# Shaping a nanobody against a HEAT repeat protein

The target, a HEAT repeat-containing protein from *Ekhidna*: MPIQDQLAYALDRNDQEPNKILAKQIVDAGGEKEIRELISFIETKPNQRAKSDAILTMAYVAELSPKLMAGQIDFLTHQLASSINRVIFGSMIALAHVAHMRKEKLYKALPKIIDAMDDGTVVTRDHGYRIMITLYADERFQEDMFLLIQEQLIKAPSNQLGQYTERLIPVLNKLHLNTLIETLEERRSDVTNEYHINRLNKNLKKLYKLL

The starting nanobody: QVQLVESGGGLVQPGGSLRLSCAASGFTFGKSGPKVMGWFRQAPGQGLEAVAAIYYSGRNTYYADSVKGRFTISRDNSKNTLYLQMNSLRAEDTAVYYCAAGKHYLYVLFREADYWGQGTLVTVSS

This is the structural model for those sequences.
Amino acid sequence: MPIQDQLAYALDRNDQEPNKILAKQIVDAGGEKEIRELISFIETKPNQRAKSDAILTMAYVAELSPKLMAGQIDFLTHQLASSINRVIFGSMIALAHVAHMRKEKLYKALPKIIDAMDDGTVVTRDHGYRIMITLYADERFQEDMFLLIQEQLIKAPSNQLGQYTERLIPVLNKLHLNTLIETLEERRSDVTNEYHINRLNKNLKKLYKLL
Amino acid sequence: QVQLVESGGGLVQPGGSLRLSCAASGFTFGKSGPKVMGWFRQAPGQGLEAVAAIYYSGRNTYYADSVKGRFTISRDNSKNTLYLQMNSLRAEDTAVYYCAAGKHYLYVLFREADYWGQGTLVTVSS
Repeated sequence: MPIQDQLAYALDRNDQEPNKILAKQIVDAGGEKEIRELISFIETKPNQRAKSDAILTMAYVAELSPKLMAGQIDFLTHQLASSINRVIFGSMIALAHVAHMRKEKLYKALPKIIDAMDDGTVVTRDHGYRIMITLYADERFQEDMFLLIQEQLIKAPSNQLGQYTERLIPVLNKLHLNTLIETLEERRSDVTNEYHINRLNKNLKKLYKLL
Repeated sequence: QVQLVESGGGLVQPGGSLRLSCAASGFTFGKSGPKVMGWFRQAPGQGLEAVAAIYYSGRNTYYADSVKGRFTISRDNSKNTLYLQMNSLRAEDTAVYYCAAGKHYLYVLFREADYWGQGTLVTVSS
């Protein structure tokens, strides 16, 4: 049975369960041939539903077995330029799952990742940010990544600022601590939602204790 | 059209100071178009080097290791102008200095700014 016939769109389903089942079957089979089949199908330029389900299946494979998808960085990065939202965030999810295995490759892909985050929805931005945190944790990229992470914190919507800060804290280099505190203190002037400001203040209190 | 016009270059002795200016037009820094401005330099026979950059808010700056503690980047949004104060100049600071602007700090890391000035020559004679 062709792999595209097992996708949710081919089964006339609107839920993700068929794609999750297929992803598990790909992983159990050792996966490399089936992933090439999915890529070949996507490259035939199928309709929006079919392309989305194929990409989301690849994202589930990356979650279950990052190793199987780690060779597909260039393909997934190319998909970030799609006009289809599910293709964009599915590709970003997949990239985030494999980033720890291909850090130099993901660093070189940052122009495309950050462009997708600029125009992206919450899911796309969150997973792009997770890639940046993965790279920041590696001393080879840490100084460059702090510059880019600071830029993300400066422009983060108030409902994401707390989460972004909390992901950075466990891996934060102490040399960056004062600069991070300054950025968050200035965000205090424009974050007005009660729950968001409470979360910001909690994070600042934690950071001040680390001084 | 976006324009970046550098000024303030010249000849200076080692240990001296210069202040470079970059007048920007065709966009309002921080409101539309570029969010980051910075300085790059190219010494004779060398590749392009990122020197310093600043986000439109003024809150976040970048400096190359070779200039930290000697150079200060700043901006005046009311004049749409970027500055580079260069102190304790050394012979190795001799270069053509370019003003640049782009959407993200990526352009500092990858040397791929959206807009470039024509450059101003700084000569530090030993």

The site lay on target helices, where the nonpolar Leu110, Pro111, Ile114, Leu147, Leu148 and Ile154 were interspersed with the acidic Asp115, Asp118, Asp144 and Glu151. The binder reached it through its CDR2 and CDR3 loops.

All structures and outcomes here came from computation rather than experiment. Residues are numbered sequentially along each chain, not by an antibody scheme. Each variant was made by changing the best binder so far, the current lead, and was compared with it.

## The loops around target Leu147 and Leu148

The first variant was Tyr105→Leu + Phe110→Thr. In CDR3, Tyr105 had rested against target Leu147 and made a backbone hydrogen bond to Glu151, while Phe110 had covered target Tyr107 and Pro111. Once these changes were made, the predicted interaction was severely undermined. No reliable pose emerged. Lost aromatic surface may have been responsible, at either position or both.

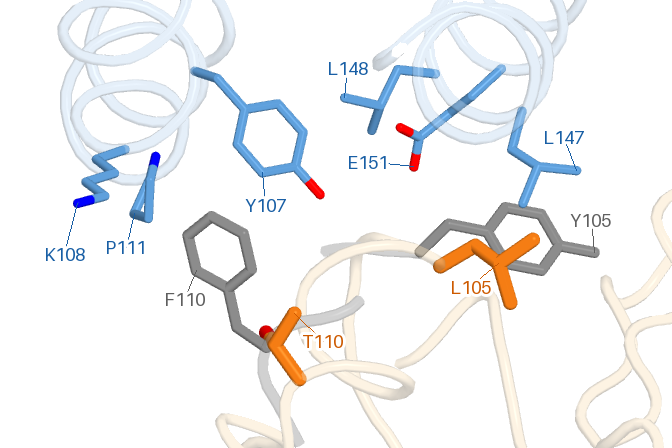
Tyr105→Leu + Phe110→Thr near target Tyr107, Pro111, Leu147 and Glu151, with old side chains gray, new ones orange and target residues blue. These views use one predicted model apiece and draw its polar contacts as dashes; a bond that most other predictions lack is treated as absent in the text.

Tyr62→Phe + Leu109→His altered a CDR2 contact with target Leu147 and a CDR3 contact with target Asp144 and Leu148. Compared with the current lead, the pair produced looser predicted binding. The binder's placement was uncertain, and removing a hydroxyl could not be separated from making the leucine position polar.

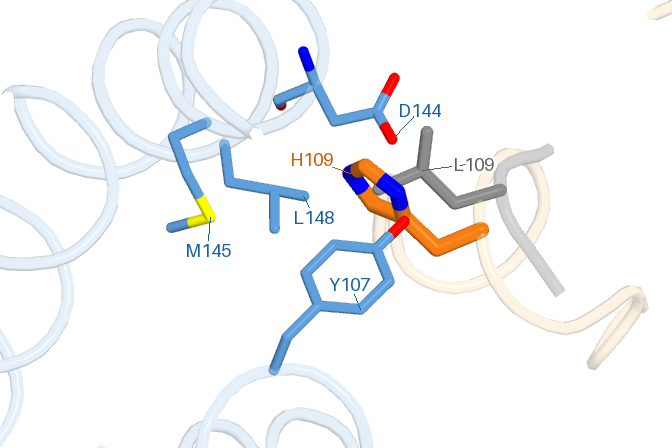
Leu109→His, laid onto the earlier pose, near target Asp144 and Leu148.

Asn60→Ile + Tyr105→Arg replaced an asparagine lying against target Gln150 and the tyrosine on target Leu147. When the binder carried both, its expected affinity fell sharply. No dependable structure was available to apportion the loss.

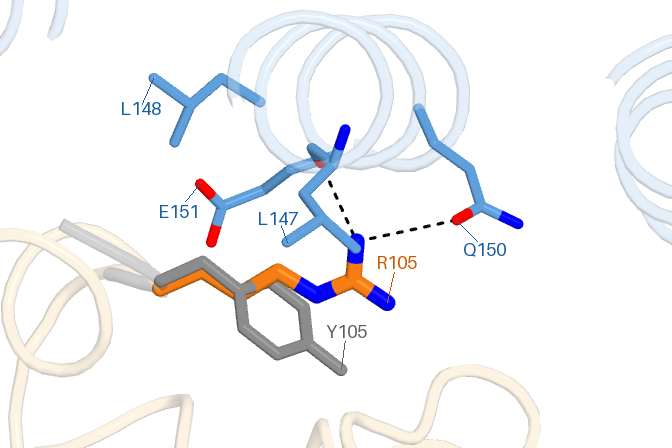
Tyr105→Arg near target Leu147, Gln150 and Glu151.

Lys103→His + Tyr105→Leu changed the same tyrosine along with a lysine that only grazed target Glu151. This variant greatly underperformed the current lead in the prediction and had no clear pose. Its overlap with the first variant cast suspicion on the leucine without isolating it.

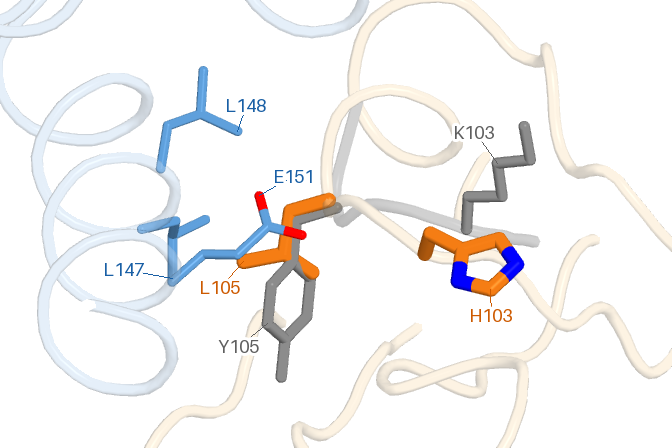
Lys103→His + Tyr105→Leu near target Leu147, Leu148 and Glu151.

Tyr55→Leu + Tyr62→Trp exchanged two CDR2 rings, the first against target Glu151 and Ile154, the second against target Leu147. With both in place, the modelled interaction was badly weakened. The complex was poorly defined; either a lost ring or an enlarged one might have spoiled the fit.

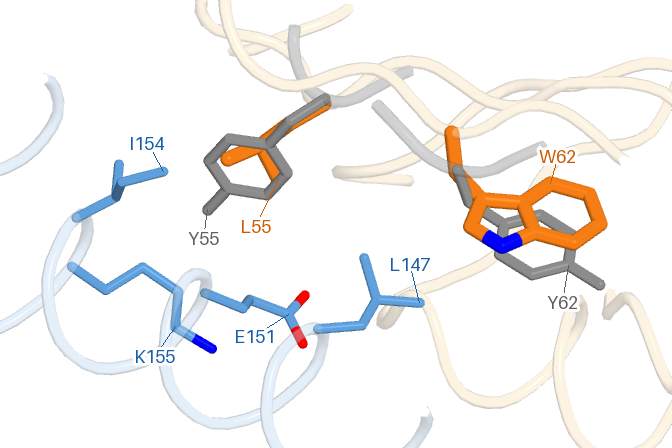
Tyr55→Leu + Tyr62→Trp near target Leu147, Glu151 and Ile154.

Leu109→Arg changed only the residue touching target Asp144 and Leu148. It gave looser computed binding than the current lead, with no trustworthy pose. Despite the nearby acid, a positive charge apparently could not replace leucine's nonpolar packing, a reading consistent with the earlier histidine variant.

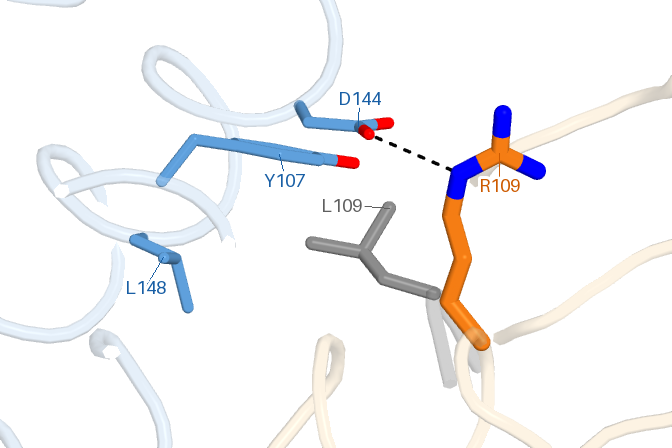
Leu109→Arg near target Tyr107, Asp144 and Leu148.

Tyr105→Arg, now alone, replaced the ring beside target Leu147 and Glu151. With this change, predicted affinity dropped steeply, and the binder could not be placed reliably. Arginine was thus sufficient for a large loss, perhaps because a flexible, charged chain covers leucine less well than a broad ring.

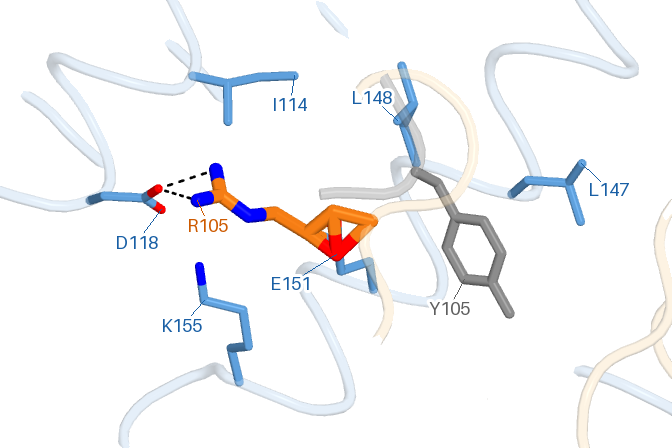
Tyr105→Arg near target Ile114, Leu147, Leu148 and Glu151.

## The nonpolar patch and its surroundings

Leu106→Ile reshaped the CDR3 residue nestled among target Leu110, Pro111, Ile114 and Leu148. The variant was predicted to outperform the current lead by far and was carried forward. Isoleucine kept the same neighbors, while binder Tyr107 gained contact with target Pro111 and Asp115, and binder Asn60 left target Gln150. Branching closer to the backbone may have seated the loop better.

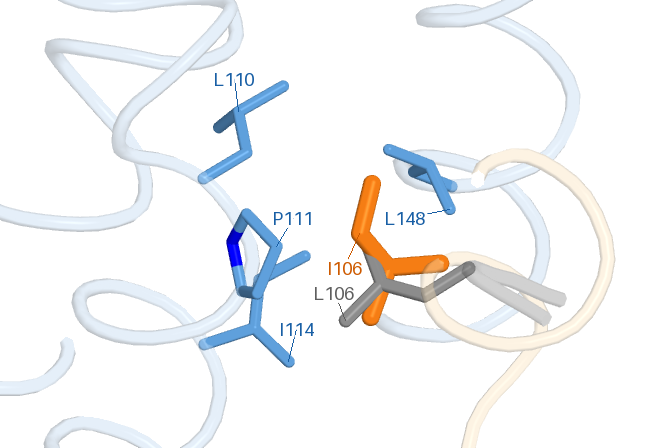
Leu106→Ile among target Leu110, Pro111, Ile114 and Leu148.

Asn60→Tyr replaced a residue that now touched target Ile154 and hydrogen-bonded to the backbone of Leu147. Once it was made, the predicted interaction was undermined. Tyrosine reached target Gln150, Ile154 and Thr183 but lacked the hydrogen bond, which was probably worth more than the added packing.

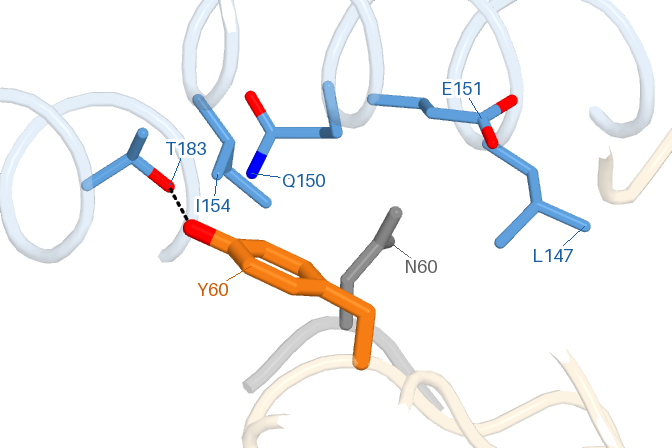
Asn60→Tyr near target Leu147, Gln150, Ile154 and Thr183.

Tyr105→His changed the ring then lying against target Leu147 and Glu151. Relative to the current lead, it produced much looser modelled binding and no settled pose. Alongside leucine and arginine, this suggested that the position needed a large aromatic side chain in this arrangement.

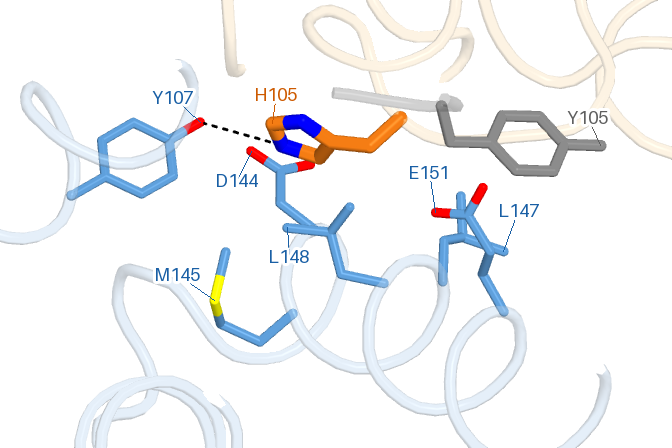
Tyr105→His near target Asp144, Leu147 and Glu151.

Asn60→Val + Phe110→Trp replaced the asparagine bonded to target Leu147 and the ring over target Tyr107, Lys108 and Pro111. When the binder carried the pair, its expected affinity fell greatly. Tryptophan kept those contacts and added a hydrogen bond to target Tyr107, but valine merely brushed target Ile154, and binder Tyr105 stopped packing against target Glu151. The missing asparagine bond was again a plausible cause, though tryptophan could have contributed.

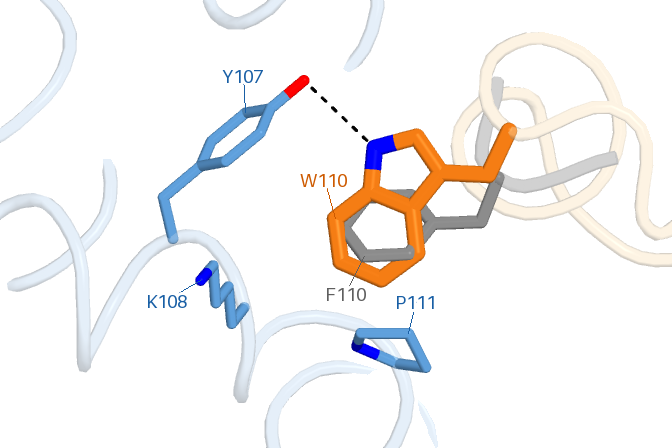
Phe110→Trp near target Tyr107, Lys108 and Pro111.

His104→Gly removed a side chain that met target Ile114 and Asp118. The variant fell far short of the current lead in predicted binding. Its pose was unresolved, but lost packing and a more flexible loop were both reasonable explanations.

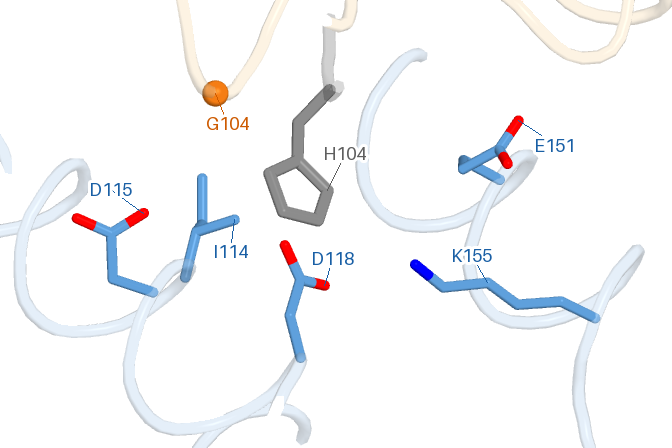
His104→Gly near target Ile114, Asp115 and Asp118.

## The acidic edges at target Glu186 and Asp144

Arg59→Lys altered the CDR2 residue forming a salt bridge with target Glu186. After the change, the modelled interaction was roughly preserved, and the current lead was retained. Lysine made the same bridge, suggesting that either long, positive side chain served.

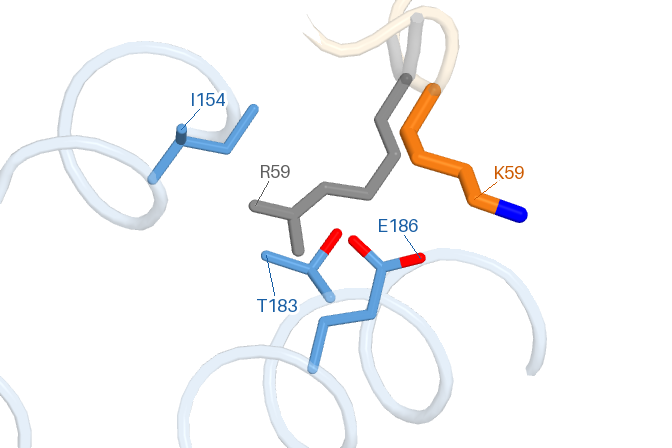
Arg59→Lys near target Ile154, Thr183 and Glu186.

Tyr107→Pro + Val108→Gly changed adjacent CDR3 residues. The binder's tyrosine had lain against target Pro111 and Asp115, hydrogen-bonding to the latter, whereas the valine had no lasting contact. The pair produced tighter predicted binding and became the current lead.

The pose shifted. Proline met target Asp144 and Leu147, and glycine formed a backbone hydrogen bond to Asp144. Binder Ser57 and Asn60 gained hydrogen bonds to target Glu151 as binder Tyr105 released it, and Ser57 replaced Tyr55 against target Ile154. Rigid proline beside flexible glycine may have allowed a new turn, but neither was tested alone.

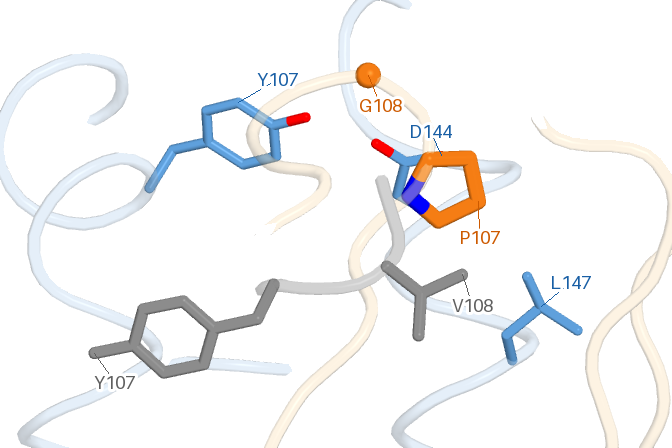
Tyr107→Pro + Val108→Gly near target Tyr107, Asp144 and Leu147, with the old binder laid onto the new pose.

Arg59→His + Leu109→Ile replaced the partner of target Glu186 and a leucine that now touched target Tyr107, Lys108 and Pro111, with a backbone hydrogen bond to that tyrosine. With both present, computed affinity fell sharply, leaving no convincing pose. Histidine's weaker charge or isoleucine's branching beside the turn might have been the cause.

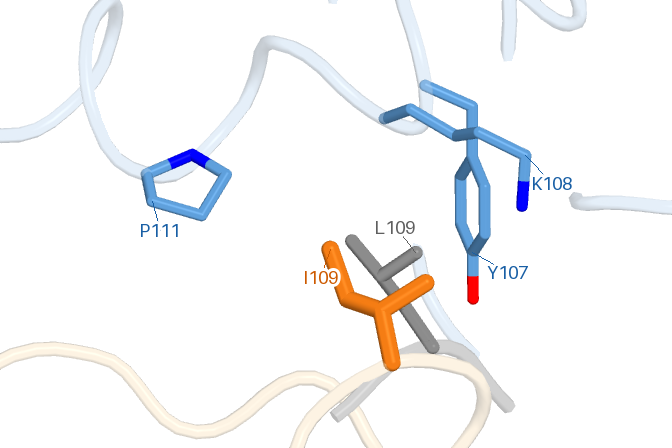
Leu109→Ile near target Tyr107, Lys108 and Pro111.

## The flank and center of CDR3

Gly102→Leu added a side chain where the binder had no persistent target contact. The variant outperformed the current lead in the prediction and replaced it. Leucine made no steady contact either. Elsewhere, binder Tyr56 gained a backbone hydrogen bond to target Glu151, and binder Asn60 met target Gln150. Binder Arg59 lost its salt bridge, and Leu109 lost its hydrogen bond and its contact with target Pro111. These exchanges did not clearly explain the gain, although leucine may have restrained the loop.

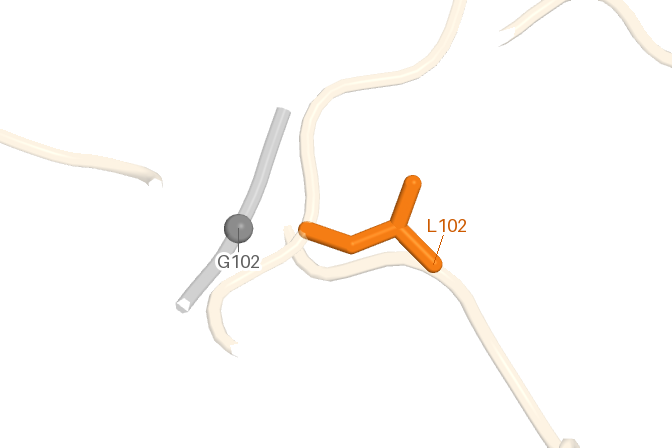
Gly102→Leu, with no target residue close enough to be drawn.

Thr61→Trp + Ile106→Phe enlarged a residue that skimmed target Leu147 and another set among target Tyr107, Leu110, Pro111, Asp144 and Leu148. Once both were made, the predicted interaction was greatly weakened. Tryptophan remained marginal, while phenylalanine gained target Ile114 but left Tyr107 and Asp144. Binder Tyr55, Arg59 and Asn60 each lost contacts. The bulkier residue in the patch may have displaced CDR2, though tryptophan could also have disturbed that loop.

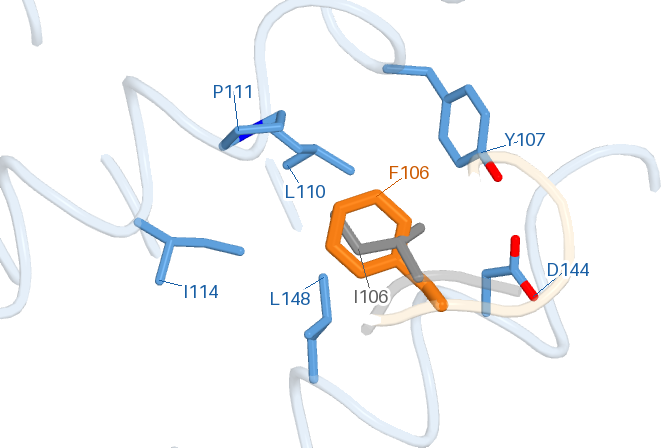
Ile106→Phe among target Leu110, Pro111, Ile114 and Leu148.

## The whole interface

The best design carried Gly102→Leu + Leu106→Ile + Tyr107→Pro + Val108→Gly and was predicted to bind far better than the start.

Its sequence: QVQLVESGGGLVQPGGSLRLSCAASGFTFGKSGPKVMGWFRQAPGQGLEAVAAIYYSGRNTYYADSVKGRFTISRDNSKNTLYLQMNSLRAEDTAVYYCAALKHYIPGLFREADYWGQGTLVTVSS

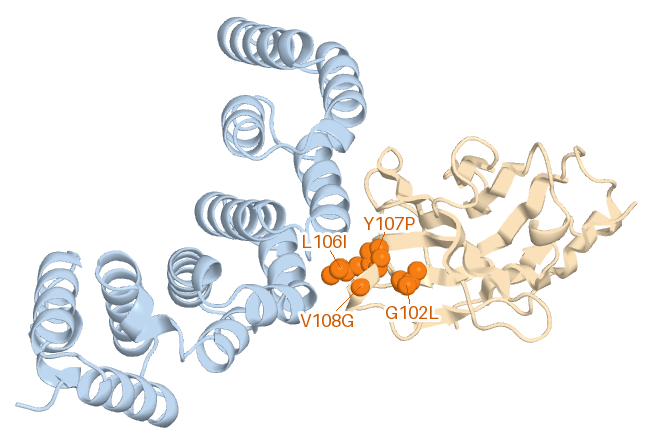
The final complex, with the target pale blue, the binder pale orange and side chains that differ from the start as orange spheres.

In CDR3, the predictions favored isoleucine at binder position 106, set into the patch around target Leu110, Pro111 and Leu148, followed by proline and glycine against target Asp144. Binder Leu109 lay against target Tyr107 and Lys108, while binder Lys103 and His104 supplied a salt bridge and a hydrogen bond to target Asp115. Leucine was preferred to glycine at binder position 102, presumably indirectly.

In CDR2, the favored design used small polar side chains, Ser57 and Asn60, to hydrogen-bond to target Glu151. Binder Tyr55, Tyr62 and Arg59 packed against target Glu151, Leu147 and Ile154, respectively.

The predictions argued against glycine at binder position 104, tyrosine at 60, arginine at 109 and every replacement tried for Tyr105, although these were tested before the pose shifted and Tyr105 was not among the final contacts. Evidence against extra bulk at binder positions 106 and 110 came only from paired changes. Overall, they favored closely fitted nonpolar packing bordered by hydrogen bonds over simply adding positive charge near the target's acids.